Target, a DUF7673 family protein from Gammaproteobacteria: MKPLTATAALASVLAATDEAETARAHAYQQGMPALIRLLDVARRHSGQSAVVGRFLLGLYNGPENPFDLTSLRALDHSLLEDCLLLLRMDNQPAREIHEYLSNGSVLFAELHQAYGQGGAQ

Starting design, a 91-residue minibinder: SKHAEVRKKQKQFLVDLKTMIKALEEGEKFSLAELQFIAQAFDKQFNIIKEESKNLKPLDPEHKALWEESQKEHAKLMKLLAEAMEAVKAQ

The two are predicted to dock like this:
Amino acid sequence: MKPLTATAALASVLAATDEAETARAHAYQQGMPALIRLLDVARRHSGQSAVVGRFLLGLYNGPENPFDLTSLRALDHSLLEDCLLLLRMDNQPAREIHEYLSNGSVLFAELHQAYGQGGAQ
Amino acid sequence: SKHAEVRKKQKQFLVDLKTMIKALEEGEKFSLAELQFIAQAFDKQFNIIKEESKNLKPLDPEHKALWEESQKEHAKLMKLLAEAMEAVKAQ
């Protein structure tokens, strides 16, 4: 068996990085439209809007906004699928959920007002 | 399956780390641009594996040992690359 070379080791690292980056791009491609749809739903006045709003707040600040996972049973299939896509994207390092949008801090402050624990905070 | 996939990536990365360390210790010559590129490439992959490993709790003993060894070898590689860059700049 021939020994490994510096060139081969570098090529191996670059290939592994490219594979990982492709997976992250795919999660982002699916997750961003899902986040936008869920934010739109949370602004409506339905029982599902409240579930989605609390789900989003839980991702934003879990300790302050605990989320009952069985609440997802009340969601239409398409909304549940969007929640799953968002979870997959939100598993990315180095970025908070509100940082995916330029106005994200404002949007999540509005969600907190509508659905947050303790109200006026 | 997720644990097995991360362990496979860790094992390959550890092989790559050790191979590059050996090349530098044996005196293989690289330009400054090559050294900088190598440092960026290995650091980027290290951080990807670090994040993937964070999501696998609790770690089994083999996975923990592989991660600890990878941290040690990565630190050693970064030191060797920094020393090589300084040596090239001094020429």

The site runs along the target's N-terminal helix, where nonpolar A6, A9, L10, V13 and L14 lie beside polar S12, T17 and E21, and extends to a loop around P93. The binder meets it with two helices and their connecting loop. All structures and outcomes here come from computational predictions, with no affinities measured. Each candidate carries swaps in the binder and is compared with the baseline, the best design so far.

## Candidate 1: D16V+F30V

Binder D16, in helix 1, lies against target A9 and V13 and hydrogen-bonds to S12, while F30 in the binder's loop covers target A6. The complex bearing D16V+F30V is predicted to be looser than the baseline. No reliable binding geometry emerges. Losing a polar group, an aromatic ring or both could be responsible.

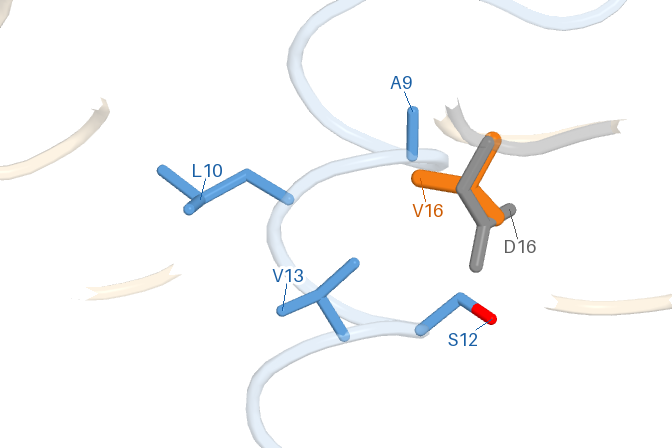
D16V is overlaid on the baseline pose near target A9, S12 and V13, with the old side chain gray, the new one orange and target residues blue. Here and below, any dashes link polar atoms that lie close in one sampled model; the discussion ignores those that don't recur across predictions.

## Candidate 2: Q12N+F37W+Q45I

Binder Q12, in helix 1, grazes target S12. In helix 2, F37 rests on target L10 and L14, while binder Q45 contacts target V13 and A16 and hydrogen-bonds to the side chain and backbone of T17. With these swaps, we expect looser binding. The new contacts are uncertain, and no single swap can be blamed.

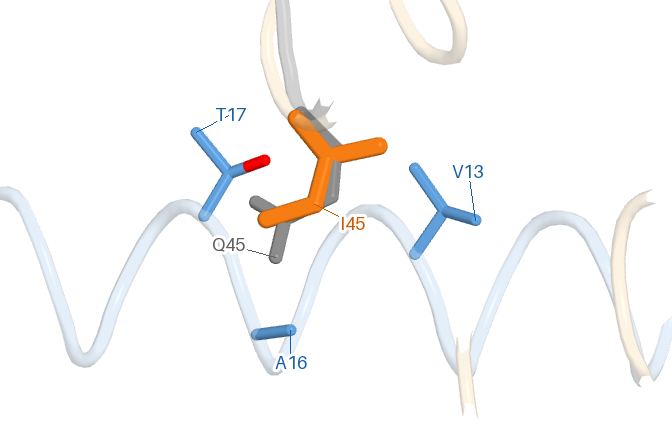
Q45I is overlaid on the baseline pose beside target V13, A16 and T17.

## Candidate 3: D16K

This swap reverses the charge of binder D16, which faces target A9, S12 and V13. The binder with D16K is predicted to underperform the baseline. It cannot be placed with confidence; a long, positive side chain may fit poorly where a short acid reaches the serine hydroxyl.

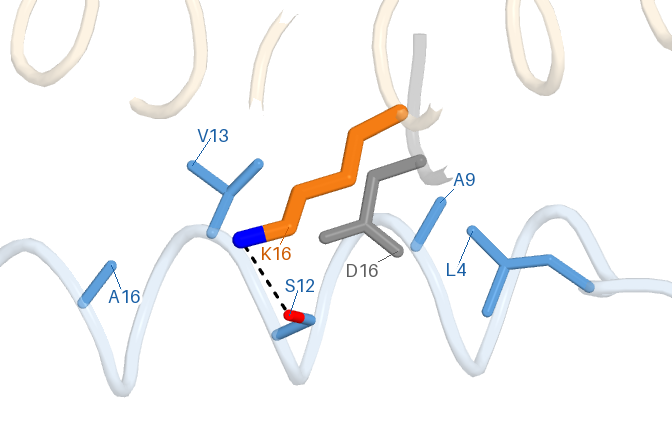
D16K is shown with target L4, A9, S12, V13 and A16.

## Candidate 4: F42M+E51W+P58S

In binder helix 2, F42 contacts target A9, L10 and V13, E51 touches target P93, and P58 has no persistent partner. The prediction for F42M+E51W+P58S is that binding is up, and this becomes the baseline.

W51 spreads over target P93, A94, R95 and E96 and hydrogen-bonds to the A94 backbone. M42 retains only target V13, and S58 stays unengaged. Binder K2 gains a hydrogen bond to the target N91 backbone, and binder K54 a salt bridge to target E96. The broad indole covering the loop is a plausible cause, although no variant isolates it.

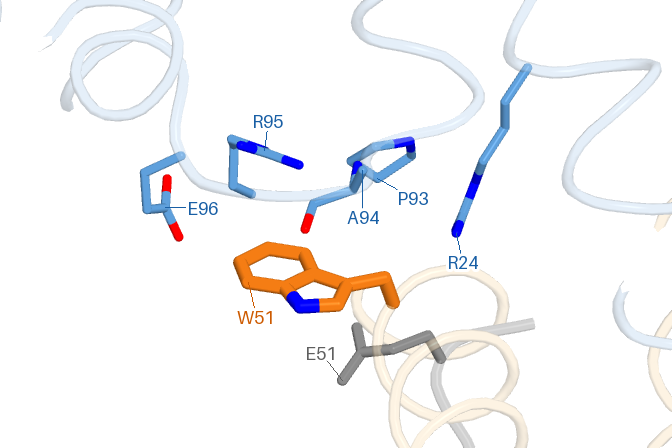
E51W is shown with target R24 and P93 through E96.

## Candidate 5: D16N

A neutral amide replaces the acid at binder position 16, which contacts target A9, S12 and V13. The modelled complex is likely looser than the baseline.

N16 preserves the local packing and hydrogen bond. Farther away, binder K2 loses its hydrogen bonds to target N91, and binder W51 trades target A94 for N91 and Q92. The charge may help set the overall pose, but the local contacts do not explain the loss.

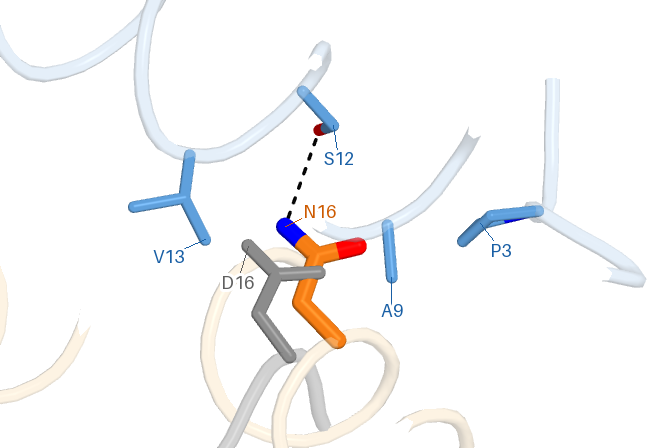
D16N is shown with target P3, A9, S12 and V13.

## Candidate 6: I48Y+W51D

In binder helix 2, I48 sits on target T17 and A20, and W51 covers the target loop from P93 to E96. If we introduce I48Y+W51D, we expect much looser binding. No dependable pose results. Aspartate probably forfeits the indole's packing and may repel target E96, while tyrosine could crowd the target helix.

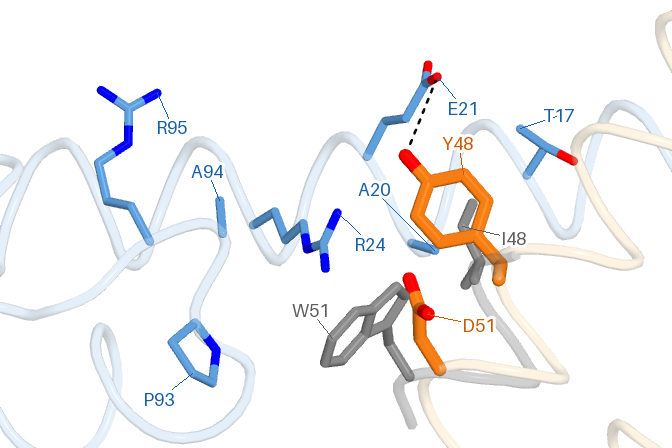
I48Y+W51D is shown near target T17, A20, R24 and P93 through R95.

## Candidate 7: A41R

Binder A41, in helix 2, only brushes target L10, V13 and L14. The binder with A41R is predicted to fall far short of the baseline. Its placement is unresolved, but this nonpolar patch likely offers little room or compensation for a bulky, charged side chain.

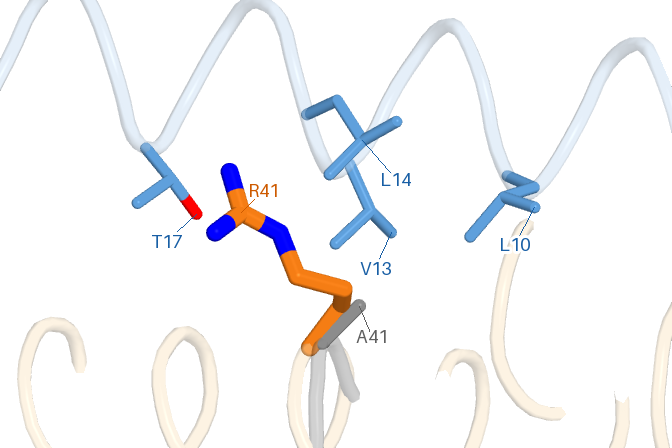
A41R is overlaid on the baseline pose near target L10, V13, L14 and T17.

## Candidate 8: D16N+Q45D

Binder D16 and Q45 both touch target V13 and hydrogen-bond to target S12 and T17, respectively. For D16N+Q45D, computed binding is sharply down. The model settles on no clear arrangement. D16N is already unfavorable alone, and a shorter, charged residue at 45 may add to the cost by covering less of the helix.

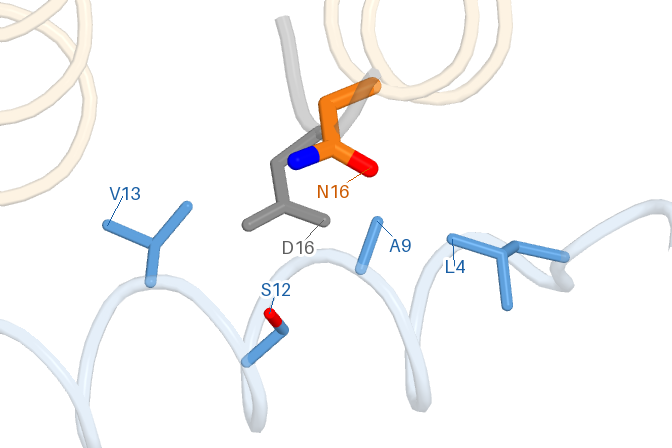
D16N is shown with target L4, A9, S12 and V13.

## Candidate 9: F37G+Q45E

Binder F37 covers target L10 and L14, and binder Q45 meets target V13, A16 and T17. The complex bearing F37G+Q45E is predicted to be far looser than the baseline. Its contacts cannot be assigned. Glycine removes the ring and can destabilize a helix, while glutamate brings charge near nonpolar surface; either could matter.

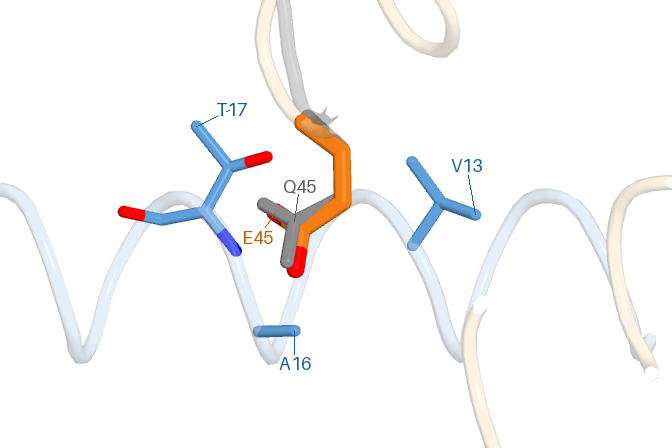
Q45E is overlaid on the baseline pose beside target V13, A16 and T17.

## Candidate 10: T19V+E28R

Binder T19, in helix 1, lies against target L4, T5 and A9, and E28 in the binder's loop skims target A6. With T19V+E28R, we expect much weaker binding. The bound geometry is uncertain, so removal of the threonine hydroxyl cannot be separated from charge reversal in the loop.

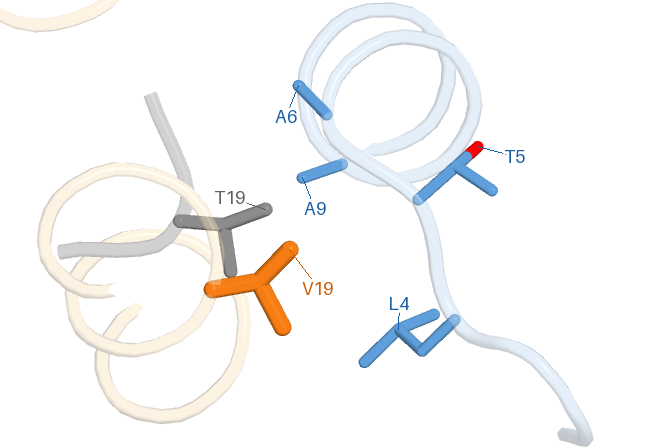
T19V is shown with target L4, T5, A6 and A9.

## Candidate 11: A23Y

Binder A23, in helix 1, makes marginal contact with target A6. The binder with A23Y is predicted to underperform the baseline by a wide margin. No trustworthy pose is found. A small residue may be what lets the start of the target helix approach closely.

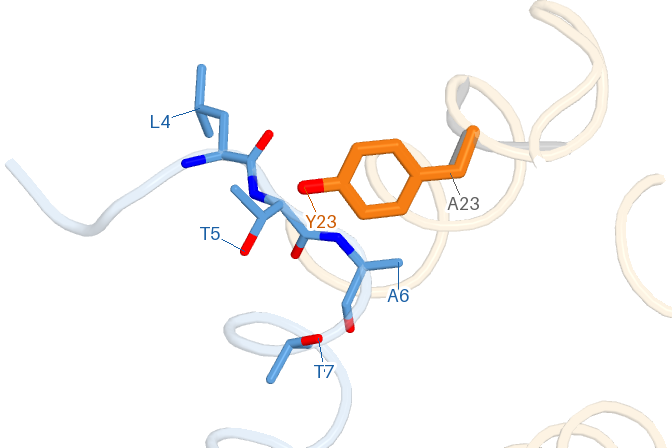
A23Y is overlaid on the baseline pose near target L4 through T7.

## Candidate 12: E28I

Binder loop residue E28 is just within reach of target A6. The computed call for E28I is that binding is steeply down. The variant has no well-defined placement, and so slight an original contact does not explain the drop. Glutamate may support the loop's shape or charge balance, which would also fit the loss with T19V+E28R.

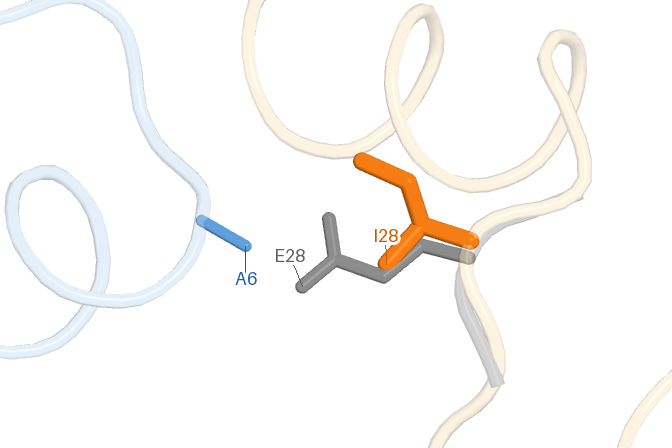
E28I is overlaid on the baseline pose beside target A6.

## Candidate 13: Q45Y

Binder Q45 rests on target V13 and A16 and hydrogen-bonds to T17. The modelled complex bearing Q45Y is likely about as tight as the baseline, which is retained. Y45 packs against target V13, A16 and T17 without the hydrogen bonds, suggesting that aromatic surface can compensate for them.

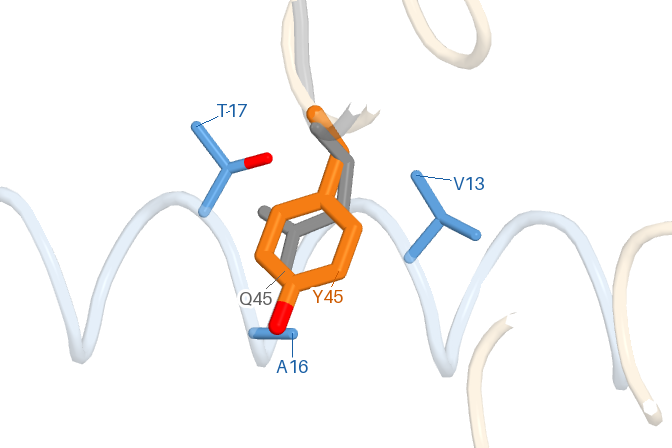
Q45Y is shown with target V13, A16 and T17.

## Candidate 14: D16N+Q45N

Asparagine replaces binder D16 and Q45, the hydrogen-bond partners of target S12 and T17. If we introduce both swaps, we expect far looser binding.

N16 keeps its local contacts. N45 holds target V13 and the T17 side chain but loses A16 and the T17 backbone. Binder K2 releases target N91, and binder W51 exchanges target A94 for Q92. Shortening residue 45 probably compounds the cost of D16N.

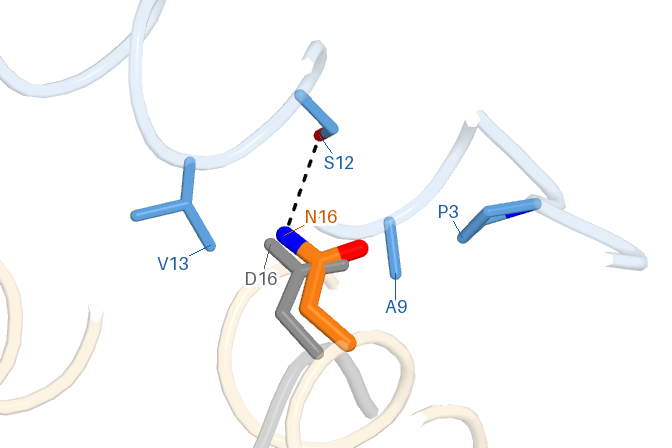
D16N is shown beside target P3, A9, S12 and V13.

## Candidate 15: K2R+L56I

Binder K2, in helix 1, hydrogen-bonds to the side chain and backbone of target N91, while L56 in binder helix 2 has no lasting target contact. The binder with K2R+L56I is predicted to outbind the baseline and replaces it.

R2 makes the same hydrogen bonds, and I56 remains unengaged, so the contacts do not explain the gain. Arginine's guanidinium may offer better bonding geometry, but an indirect effect of I56 is also possible.

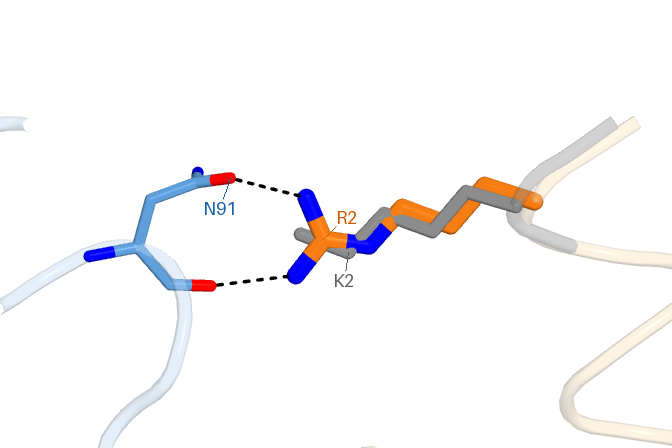
K2R is shown with target N91.

## Candidate 16: D16N

Binder D16, contacting target A9, S12 and V13, is now neutralized with R2 and I56 present. Predicted binding is down by a large margin. N16 again keeps its local contacts, while binder R2 loses target N91 and binder W51 shifts from target A94 to Q92. The recurrence suggests that the acid influences how the distant end of the interface sits.

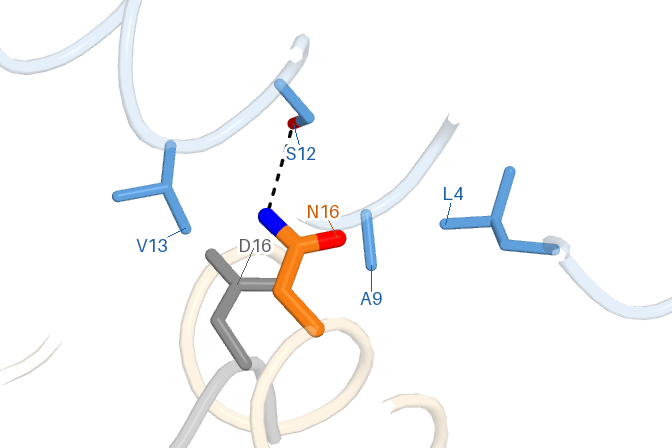
D16N is shown near target L4, A9, S12 and V13.

## Candidate 17: D16N+E52A

Binder D16 hydrogen-bonds to target S12, and E52 in binder helix 2 lightly touches target A20 and R24. The complex bearing D16N+E52A is predicted to be much looser than the baseline. No reliable pose emerges. Alanine may remove a weak attraction to target R24, but D16N alone already produces a large loss.

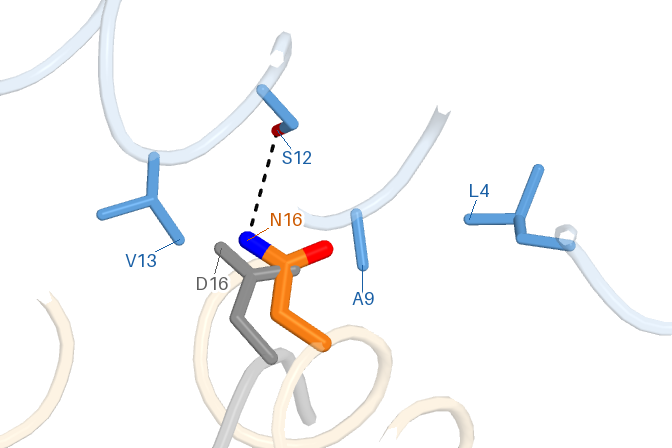
D16N is shown among target L4, A9, S12 and V13.

## Candidate 18: L17Q

Binder L17, in helix 1, makes no consistent contact with the target. With L17Q, we expect tighter binding, and the swap is carried forward.

Q17 has no steady partner either. However, binder Q12 gains a hydrogen bond to the target M1 backbone, and binder V15 now lies against target K2 and P3. The effect appears indirect, perhaps an adjustment of helix 1 that accommodates the target's N-terminal tail.

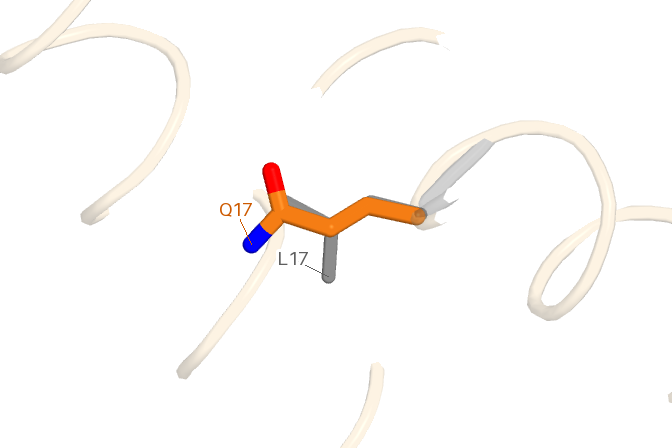
L17Q is shown with no target residue close enough to draw.

## Candidate 19: M42K+K44Y

In binder helix 2, M42 touches target V13, while K44 rests on target T17 and forms a salt bridge with target E21. The binder with M42K+K44Y is predicted to fall well below the baseline. Its contacts are unresolved. Placing a charge against valine and removing the salt bridge are both plausible causes of this large loss.

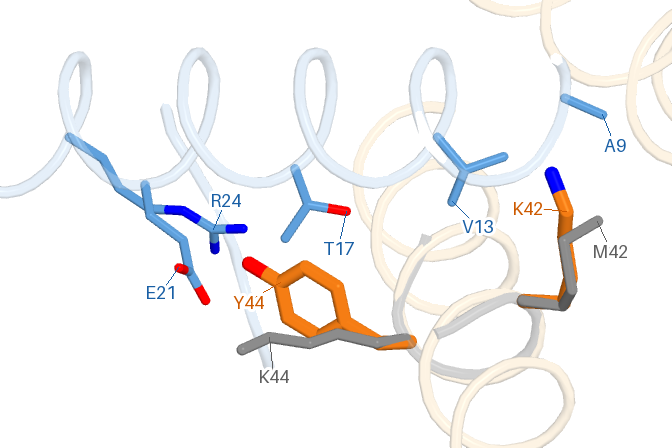
M42K+K44Y is overlaid on the baseline pose near target V13, T17 and E21.

## The resulting design

The best design is candidate 18, which carries K2R+L17Q+F42M+E51W+L56I+P58S. It is predicted to bind far better than the starting design, with a confidently modelled interface.

Final sequence: SRHAEVRKKQKQFLVDQKTMIKALEEGEKFSLAELQFIAQAMDKQFNIIKWESKNIKSLDPEHKALWEESQKEHAKLMKLLAEAMEAVKAQ

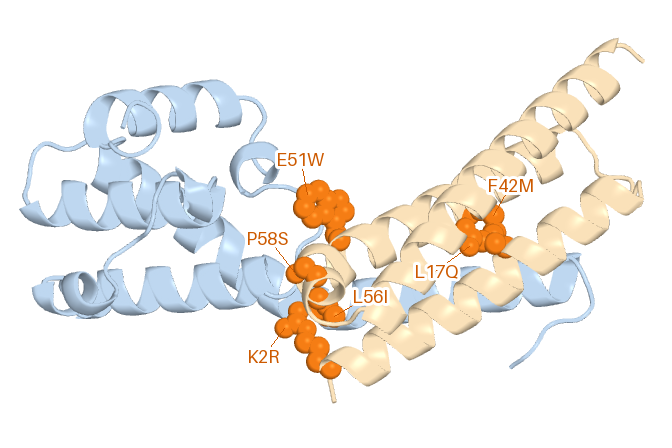
The whole final complex is shown with the target pale blue, the binder pale orange and side chains that differ from the start as orange spheres.

## What the target favors

Along the target helix, the predictions favor nonpolar cover for A6, L10, V13, L14 and A20, supplied by binder F13, M20, F30, F37, M42 and I48. Polar contacts flank this strip: binder D16 pairs with target S12, and binder K44 with target E21. Aspartate at 16 is the best-supported preference, since even asparagine falls short. At binder position 45, glutamine and tyrosine do about equally well, both spanning target V13, A16 and T17.

The favored designs also engage both ends of the site. At the target loop, they place a large aromatic residue, W51, over P93 to E96, with basic binder residues R2 and K54 reaching target N91 and E96. At the target's N-terminal tail, binder Q12 and T19 supply hydrogen bonds to the backbone and V15 adds packing, with glutamine at 17 apparently helping indirectly.

The predictions argue against bulky replacements for binder A23 and A41, neutralizing or reversing the charge of D16, and isoleucine in place of E28. From combined swaps only, they also disfavor short or acidic residues at 45, stripping the aromatic rings from 30, 37 or 51, and adding charge at 42 while removing it from 44.